The target is the PUA domain of glutamate 5-kinase 2 from Bacillus subtilis.

Target sequence: EGEMILSDDCSRKITNGQSSLYLDGVQKIKGKFKSGSVVRLMDSKGTEIGLGIVNYSSVQLQEPEKKKELTNRALID

Starting nanobody, numbered sequentially along the chain: QVQLVESVGGLVQPGDSLRLSCAASGPTSSIYATAWFRQVPGKEREFVSHIKSDGRIHYADSVEGRFTISRDSAKRTVYLQMNTLAPEDTAAYYCAALEPPPRGGPNILRQASWGQGTLVTVSS

This is the structural model for those sequences.
Amino acid sequence: EGEMILSDDCSRKITNGQSSLYLDGVQKIKGKFKSGSVVRLMDSKGTEIGLGIVNYSSVQLQEPEKKKELTNRALID
Amino acid sequence: QVQLVESVGGLVQPGDSLRLSCAASGPTSSIYATAWFRQVPGKEREFVSHIKSDGRIHYADSVEGRFTISRDSAKRTVYLQMNTLAPEDTAAYYCAALEPPPRGGPNILRQASWGQGTLVTVSS
Repeated sequence: EGEMILSDDCSRKITNGQSSLYLDGVQKIKGKFKSGSVVRLMDSKGTEIGLGIVNYSSVQLQEPEKKKELTNRALID
Repeated sequence: QVQLVESVGGLVQPGDSLRLSCAASGPTSSIYATAWFRQVPGKEREFVSHIKSDGRIHYADSVEGRFTISRDSAKRTVYLQMNTLAPEDTAAYYCAALEPPPRGGPNILRQASWGQGTLVTVSS
């Protein structure tokens, strides 16, 4: 049970193939998941825009020190 | 368009095992990963397991150690071996084929091709 709620700008860019997913595009993380899980990607209105295989766990994505480390790392495989 | 045909599920007792299969047809060389999800009525779909085309495997915490995903590439079929079943595992199980991003740049999003689902009931 894993979801990531994305900003409108991020959702649009990803849907159009213009960008990968970076941490600054994630508004909210719902549920628990491990690195390698398949996670639902949602726009700000709660509509599922696709699925992604995550490079990091839900815990890693929410840790303050990891957020600094992950700034320029693609979150989705 | 990739098409997926899931095996028939079943009604089993707690502690029993059951194996599900998901056979793919169509342009299967485009599949990036095959995943299993499950859904209890009234709840959202829950990730169970996946196997990537390169063979890497991941499990949800709730099933790790009890369920095993595997692939027979010659048969284009992915299996989910479910051991030590409990009433909490009762759900409709779906397989999904995830395709790689399209040409023209990085795009991590694909719509999954879904099977029709198969009901697994573990009696209490």

All structures here are computer models, and every effect on binding is predicted from them, not measured.

Step 1. The starting binder is the working design. It has no reliable pose on the target, so its residues have no known partners. Would you expect Arg110 to Asn and Gln111 to Ile, both in its CDR3 loop, to destabilise the complex?

Result: Yes, the complex is likely destabilised. CDR3 gives up a positive charge and gains a hydrophobic side chain, but the pose stays uncertain and no contact explains the decline.

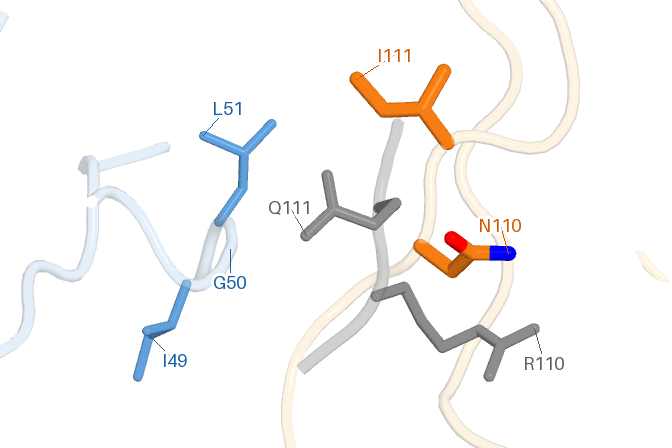
Arg110 to Asn and Gln111 to Ile with target Ile49, Gly50 and Leu51 (old side chains gray, new ones orange, target residues blue). Here and below, any dashes link polar atoms that lie close in one sampled model; the text follows the consensus of the predictions, so the two can differ.

Step 2. Do Tyr32 to Leu in CDR1 and Leu98 to Ser in CDR3, neither with an established contact, strengthen predicted binding?

Result: No, predicted binding gets weaker, still without a dependable pose. Removing an aromatic ring and a branched hydrocarbon may leave less nonpolar surface to bury.

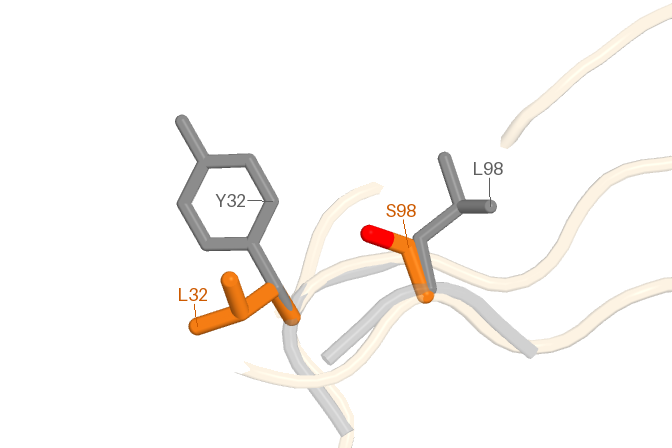
Tyr32 to Leu and Leu98 to Ser, overlaid, with no target residue near enough to draw.

Step 3. What happens to binding when the binder carries Ala33 to Val in CDR1 and Pro106 to Tyr in CDR3, where partners are also unknown?

Result: Binding probably deteriorates. Both side chains grow and the loop loses a proline's stiffness, but the placement is too uncertain to supply a cause.

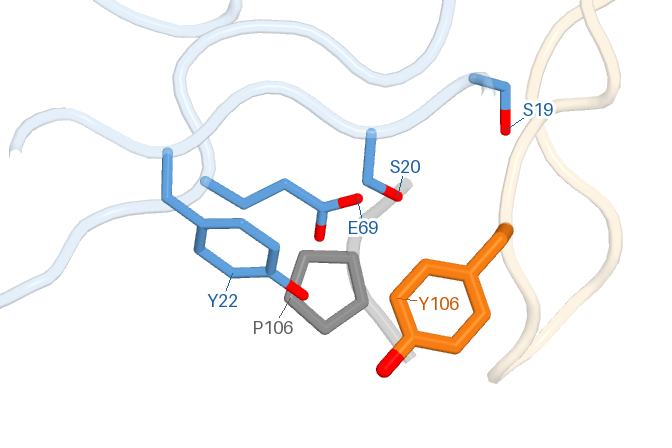
Pro106 to Tyr, overlaid, with target Ser19, Ser20, Tyr22 and Glu69.

Step 4. Would you expect Lys52 to Leu in CDR2 and Asn107 to Gly in CDR3, both without assigned contacts, to destabilise the complex?

Result: Yes, the model suggests so, and no clear pose emerges. Either the lost charge or the added flexibility could be responsible.

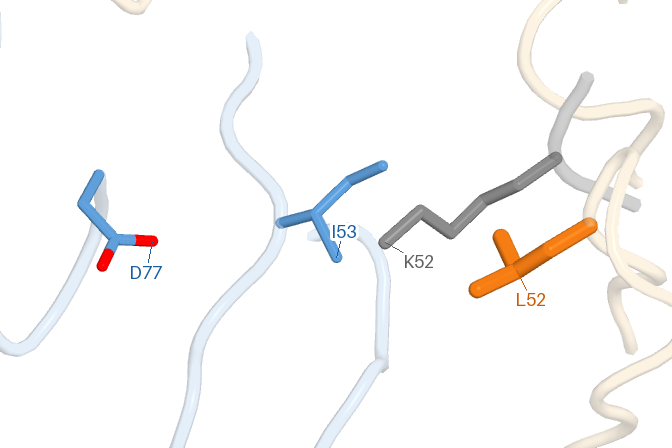
Lys52 to Leu with target Ile53 and Asp77.

Step 5. CDR3 still has no defined footing. Do Gly104 to Ser and Gln111 to Tyr in this loop strengthen predicted binding?

Result: No, it gets weaker. The new hydroxyls could form hydrogen bonds, but no trustworthy pose shows them doing so.

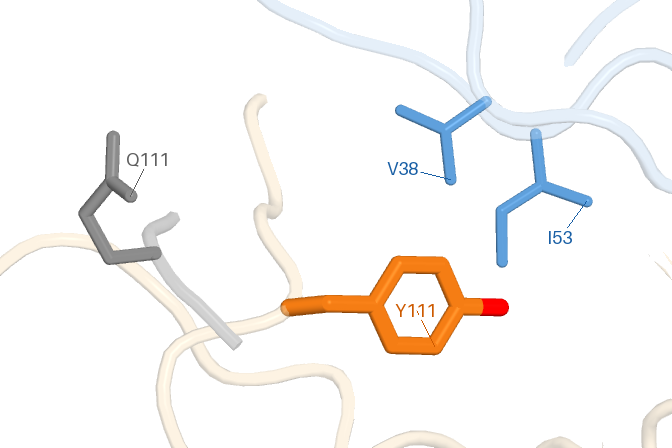
Gln111 to Tyr, overlaid, with target Val38 and Ile53.

Step 6. What happens to binding with Tyr32 to Lys in CDR1, Tyr59 to Thr in CDR2, and Leu98 to Tyr and Asn107 to Gln in CDR3, none of which has a known partner?

Result: It probably deteriorates. Redistributing aromatic rings across the loops leaves the pose unresolved and the cause unclear.

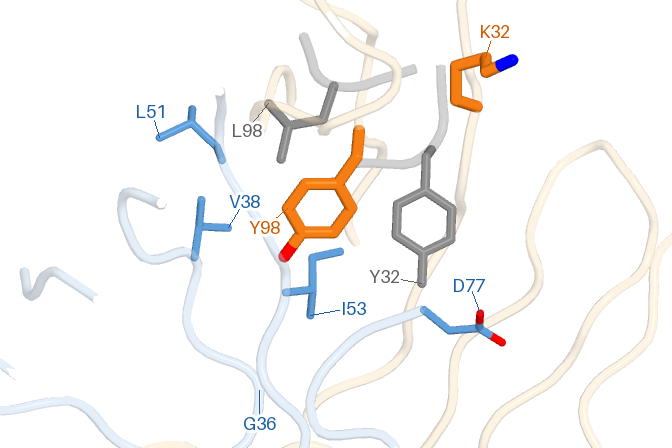
Leu98 to Tyr and Tyr32 to Lys with target Gly36, Val38, Leu51, Ile53 and Asp77.

Step 7. Would you expect Leu109 to His and Gln111 to Trp, in the unplaced CDR3, to destabilise the complex?

Result: Yes, stability likely falls. Large rings can bury much surface if they find room, but this pair produces no credible docking.

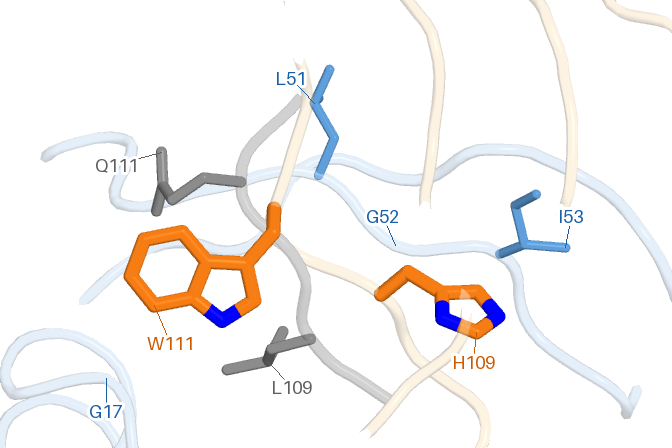
Leu109 to His and Gln111 to Trp, overlaid, with target Gly17, Leu51, Gly52 and Ile53.

Step 8. Do Asn107 to Thr and Arg110 to Ser, again at CDR3 sites without known contacts, strengthen predicted binding?

Result: No, predicted binding weakens and the pose remains doubtful. As in step 1, Arg110 is removed, though never alone, so its role is unproven.

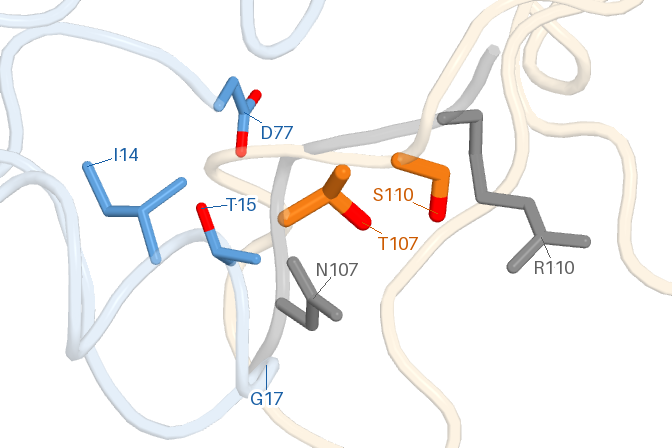
Arg110 to Ser and Asn107 to Thr with target Ile14, Thr15, Gly17 and Asp77.

Step 9. What happens to binding when two hydrophobic CDR3 residues with no assigned partners change, Leu98 to Asp and Ile108 to Leu?

Result: Binding probably deteriorates. The second substitution only shifts a branch, whereas the first adds a charge that would be costly to bury. Without a firm pose, that explanation is tentative.

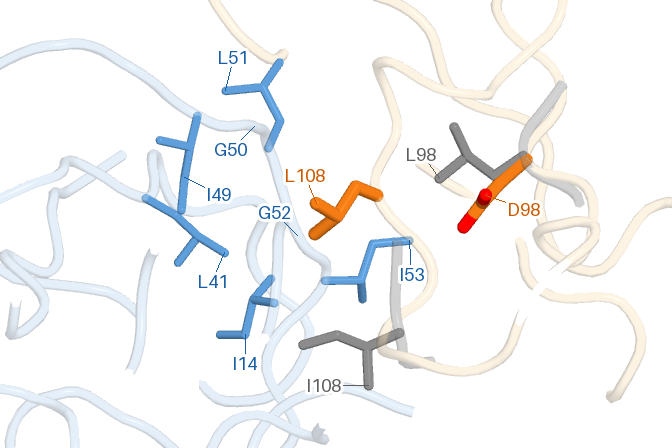
Ile108 to Leu and Leu98 to Asp, overlaid, with target Ile14, Leu41 and Ile49 through Ile53.

Step 10. Would you expect Pro106 to Val, Asn107 to Ser, Leu109 to Phe and Arg110 to Lys, all in the undocked CDR3, to destabilise the complex?

Result: Yes, it is likely destabilised. Each site keeps its broad chemical character, and no reliable contacts appear to explain the change.

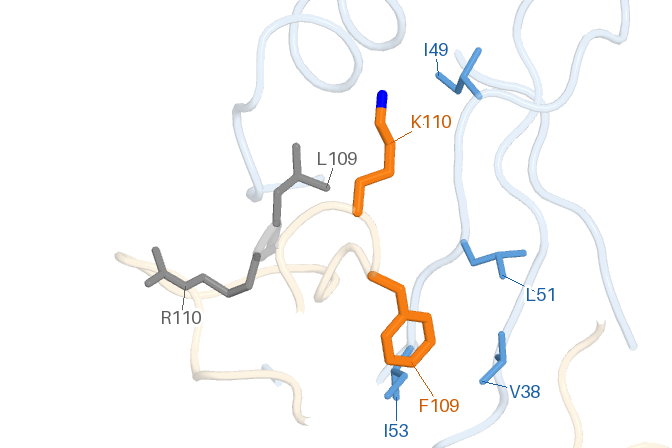
Leu109 to Phe and Arg110 to Lys, overlaid, with target Val38, Ile49, Leu51 and Ile53.

Step 11. Do His58 to Asn in CDR2, with Pro101 to Ile, Asn107 to Gly and Gln111 to Glu in CDR3, none yet having a known partner, strengthen predicted binding?

Result: Yes, predicted binding is far stronger, and all four enter the working design. A credible pose appears, with Asn58 against target Gly36 and Ile101 grazing target Ile49 and Gly50. Gly107 and Glu111 make no consistent contact. Asparagine may fit the exposed backbone at the target's glycine, and the CDR3 changes may let that loop settle differently. No substitution can take sole credit, and Gly107 was not sufficient alongside Leu52 in step 4.

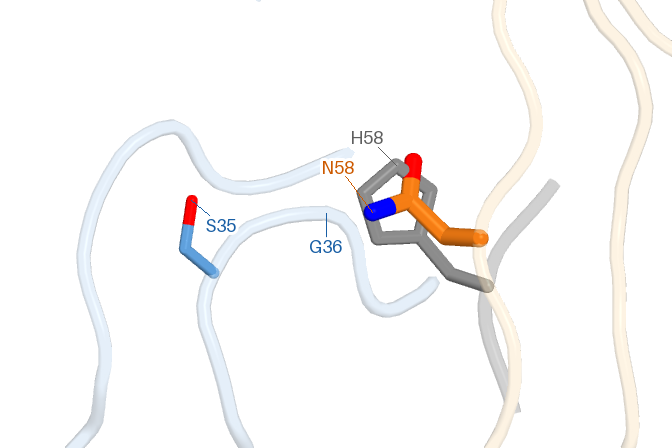
His58 to Asn with target Ser35 and Gly36.

Step 12. Ile57 in CDR2 has no steady partner, while Gly104 in CDR3 brushes target Asn16 and Gly17. What happens to binding with Ile57 to Thr and Gly104 to Ala?

Result: Binding probably improves, and both are kept. Thr57 stays clear of the target, and Ala104 lightly meets target Ile14, Thr15 and Gly17. Its methyl may steady the loop beside the end of the target's helix, while threonine may better suit solvent exposure. Their contributions cannot be separated.

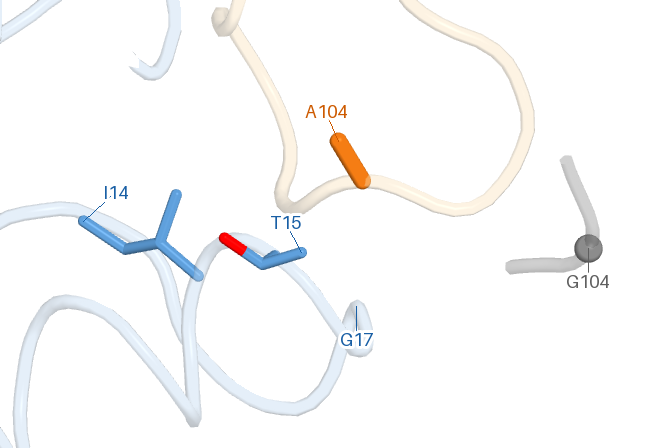
Gly104 to Ala, overlaid, with target Ile14, Thr15 and Gly17.

Step 13. Ala33 in CDR1 grazes target Ile53. In CDR3, Ile101 grazes target Ile49 and Gly50, and Leu109 lies against target Leu51 and Ile53, with a backbone hydrogen bond to the former. Glu111 now rests on target Leu51, near the like charge of target Glu48. Would you expect Ala33 to Asn, Ile101 to Val, Leu109 to Ile and Glu111 to Ile to destabilise the complex?

Result: Yes, the complex is likely destabilised, so the working design stands. Asn33, Ile109 and Ile111 preserve the packing, the backbone bond survives, and the repulsion from target Glu48 disappears, as does one between binder Glu44 and target Glu3. However, Val101 loses contact, and binder Tyr32 loses both its packing on target Ile53 and its hydrogen bond to target Asp77. These losses may outweigh the electrostatic relief.

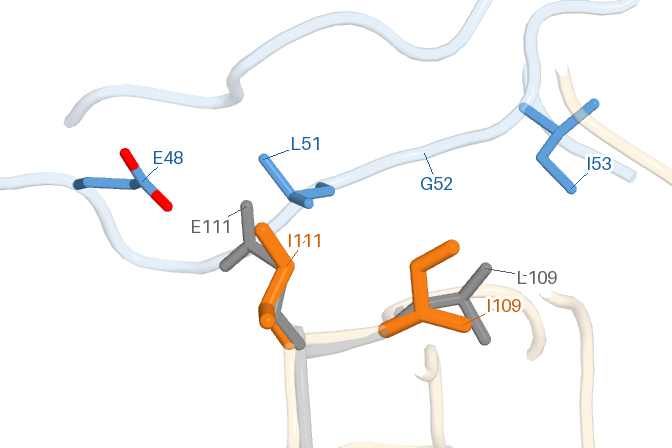
Leu109 to Ile and Glu111 to Ile with target Glu48, Leu51, Gly52 and Ile53.

Step 14. Arg56 in CDR2 forms a salt bridge with target Asp77, and Ala112 in CDR3 has no regular contact. Do Arg56 to Gly and Ala112 to Leu strengthen predicted binding?

Result: Yes, predicted binding strengthens, and both join the working design. Neither new residue holds a contact, so the interface does not explain the gain. Binder Lys52 pairs with target Asp77 in this design, which may make the arginine dispensable.

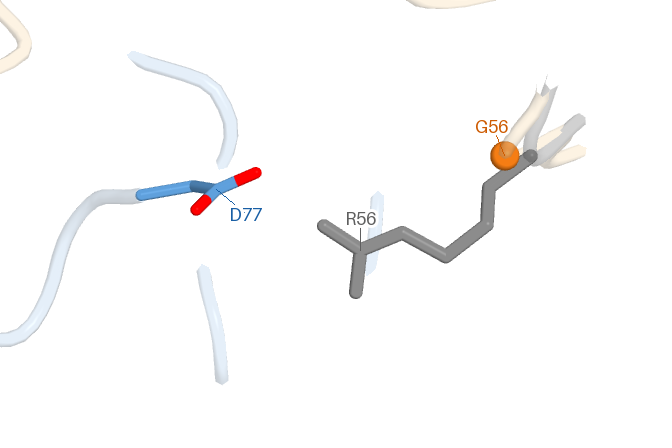
Arg56 to Gly with target Asp77.

Step 15. In CDR3, Gly105 makes a backbone hydrogen bond with target Ile14, and Pro106 sits against target Ser20. Ile101 and Leu109 have the contacts given in step 13. What happens to binding with Ile101 to Val, Gly105 to His, Pro106 to Phe and Leu109 to Ile?

Result: Binding probably deteriorates sharply, and the pose becomes unreliable, so the set is dropped. Val101 and Ile109 allowed docking in step 13, which casts suspicion on the other two. Glycine and proline often shape tight turns, and bulky rings may distort this one.

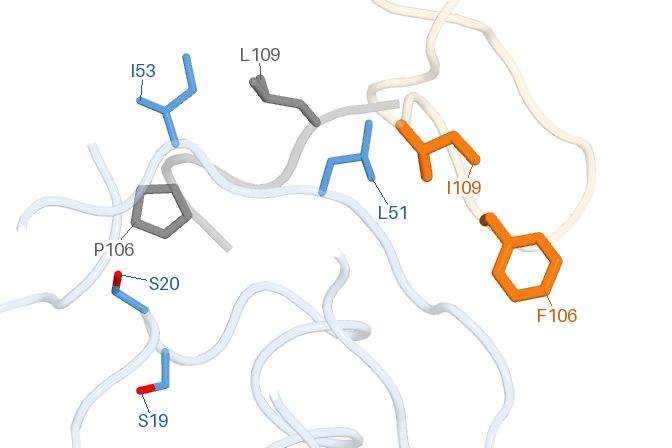
Leu109 to Ile and Pro106 to Phe, overlaid, with target Ser19, Ser20, Leu51 and Ile53.

Step 16. Ala33 in CDR1 just reaches target Ile53, and Tyr59 in CDR2 just reaches target Lys34. Would you expect Ala33 to Met and Tyr59 to Trp to destabilise the complex?

Result: Yes, it is likely much less stable, and neither is kept. Met33 packs against target Val38 and Ile53, and Trp59 rests on target Lys34 with a backbone hydrogen bond. Binder Asn58 gains a bond to the backbone of target Ser35, and binder Leu98 meets target Leu51. Yet binder Tyr32 again loses both partners, and framework Phe37 leaves target Val38. The added bulk may displace contacts worth more than those it creates.

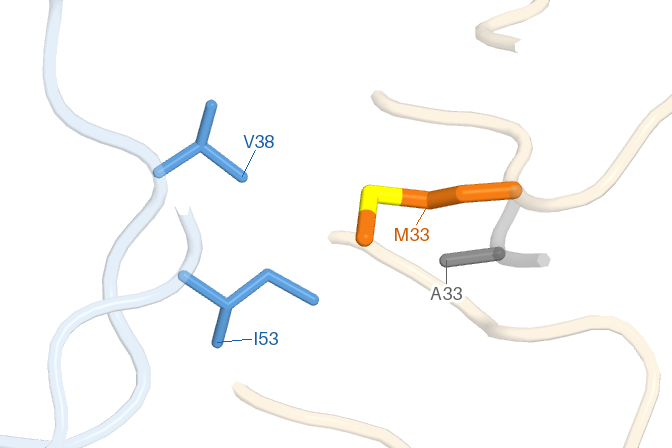
Ala33 to Met with target Val38 and Ile53.

Step 17. Tyr32 in CDR1 engages target Ile53 and Asp77, and Asn58 in CDR2 covers target Gly36. In CDR3, Arg103 bonds backbone to backbone with target Gly17, while Gly107 skims target Leu51, Gly52, Ile76 and Asp77. Do Tyr32 to Lys, Asn58 to Asp, Arg103 to Asp and Gly107 to Tyr strengthen predicted binding?

Result: No, predicted binding is far weaker, with no dependable pose, and the working design stays. A ring may not fit at 107, and lysine cannot copy tyrosine's flat packing, but any of the four could contribute.

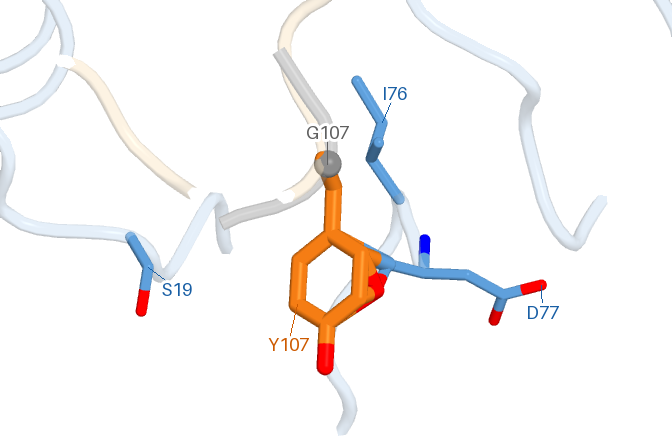
Gly107 to Tyr with target Ser19, Ile76 and Asp77.

Step 18. Next to Gly107 and its light contacts, Ile108 nestles against target Ile14 and Ile76. What happens to binding with Gly107 to Asp and Ile108 to Gln in CDR3?

Result: Binding probably deteriorates greatly, the docking becomes uncertain, and the pair is discarded. Aspartate would bring a like charge near target Asp77, and glutamine would put a polar amide against two hydrophobic side chains. Either could unseat the loop.

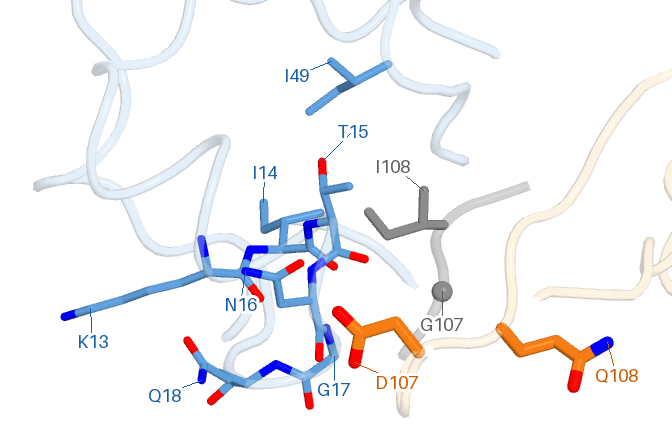
Ile108 to Gln and Gly107 to Asp, overlaid, with target Lys13 through Gln18 and Ile49.

Step 19. Tyr32 in CDR1 still holds target Ile53 and Asp77, and Asn58 in CDR2 lies on target Gly36. Would you expect Tyr32 to Asp and Asn58 to Arg to destabilise the complex?

Result: Yes, it is likely destabilised severely, and neither is retained. Arg58 maintains the contact with target Gly36, but Asp32 finds no steady partner. Losing the ring and offering a carboxylate to target Asp77 is the likelier cause, although the arginine is not tested alone.

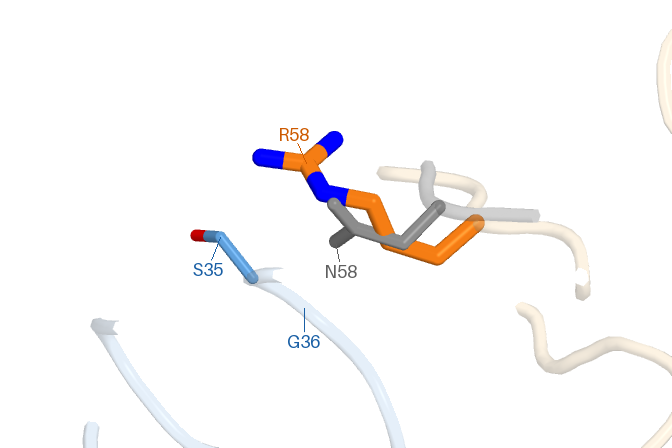
Asn58 to Arg with target Ser35 and Gly36.

The best design overall comes from step 14 and carries the substitutions of steps 11, 12 and 14. It has a confidently modelled interface and is predicted to bind far better than the start.

Final sequence: QVQLVESVGGLVQPGDSLRLSCAASGPTSSIYATAWFRQVPGKEREFVSHIKSDGGTNYADSVEGRFTISRDSAKRTVYLQMNTLAPEDTAAYYCAALEPIPRAGPGILRELSWGQGTLVTVSS

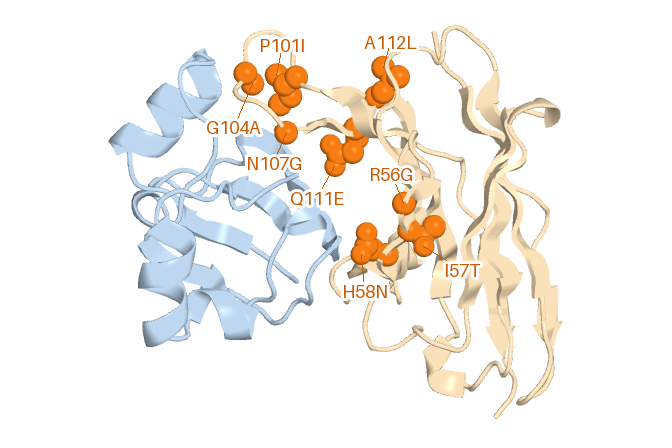
The whole final complex, with the target pale blue, the binder pale orange and side chains that differ from the start as orange spheres.

The predictions favor a binder that covers the target's hydrophobic strand residues with aromatic and aliphatic side chains. Binder Phe37, Phe47 and Leu98 meet target Val38, binder Tyr32, His50, Lys52 and Leu109 gather on target Ile53, and binder Leu109 and Glu111 cover target Leu51. Binder Ile108 supplies a branched hydrocarbon for target Ile14 and Ile76.

Polar partners complete the modelled site. Target Asp77 takes a hydrogen bond from binder Tyr32 and a salt bridge from binder Lys52, while target Lys34 pairs with the binder's acidic Asp61 and Glu64. At target Gly36, binder His50 bonds to the backbone and the compact Asn58 packs alongside. The CDR3 backbone at 103, 105 and 109 bonds to target Gly17, Ile14 and Leu51 respectively, and the favored loop keeps Ala104, Gly105, Pro106 and Gly107 small.

Since substitutions always come in groups, the cautions are inferences. The predictions favor keeping Tyr32 seated and avoiding bulk at binder 33 and 105 to 107, polarity at 108, and acidic groups facing target Asp77. Extra contacts or a relieved repulsion do not appear to repay disturbing this core.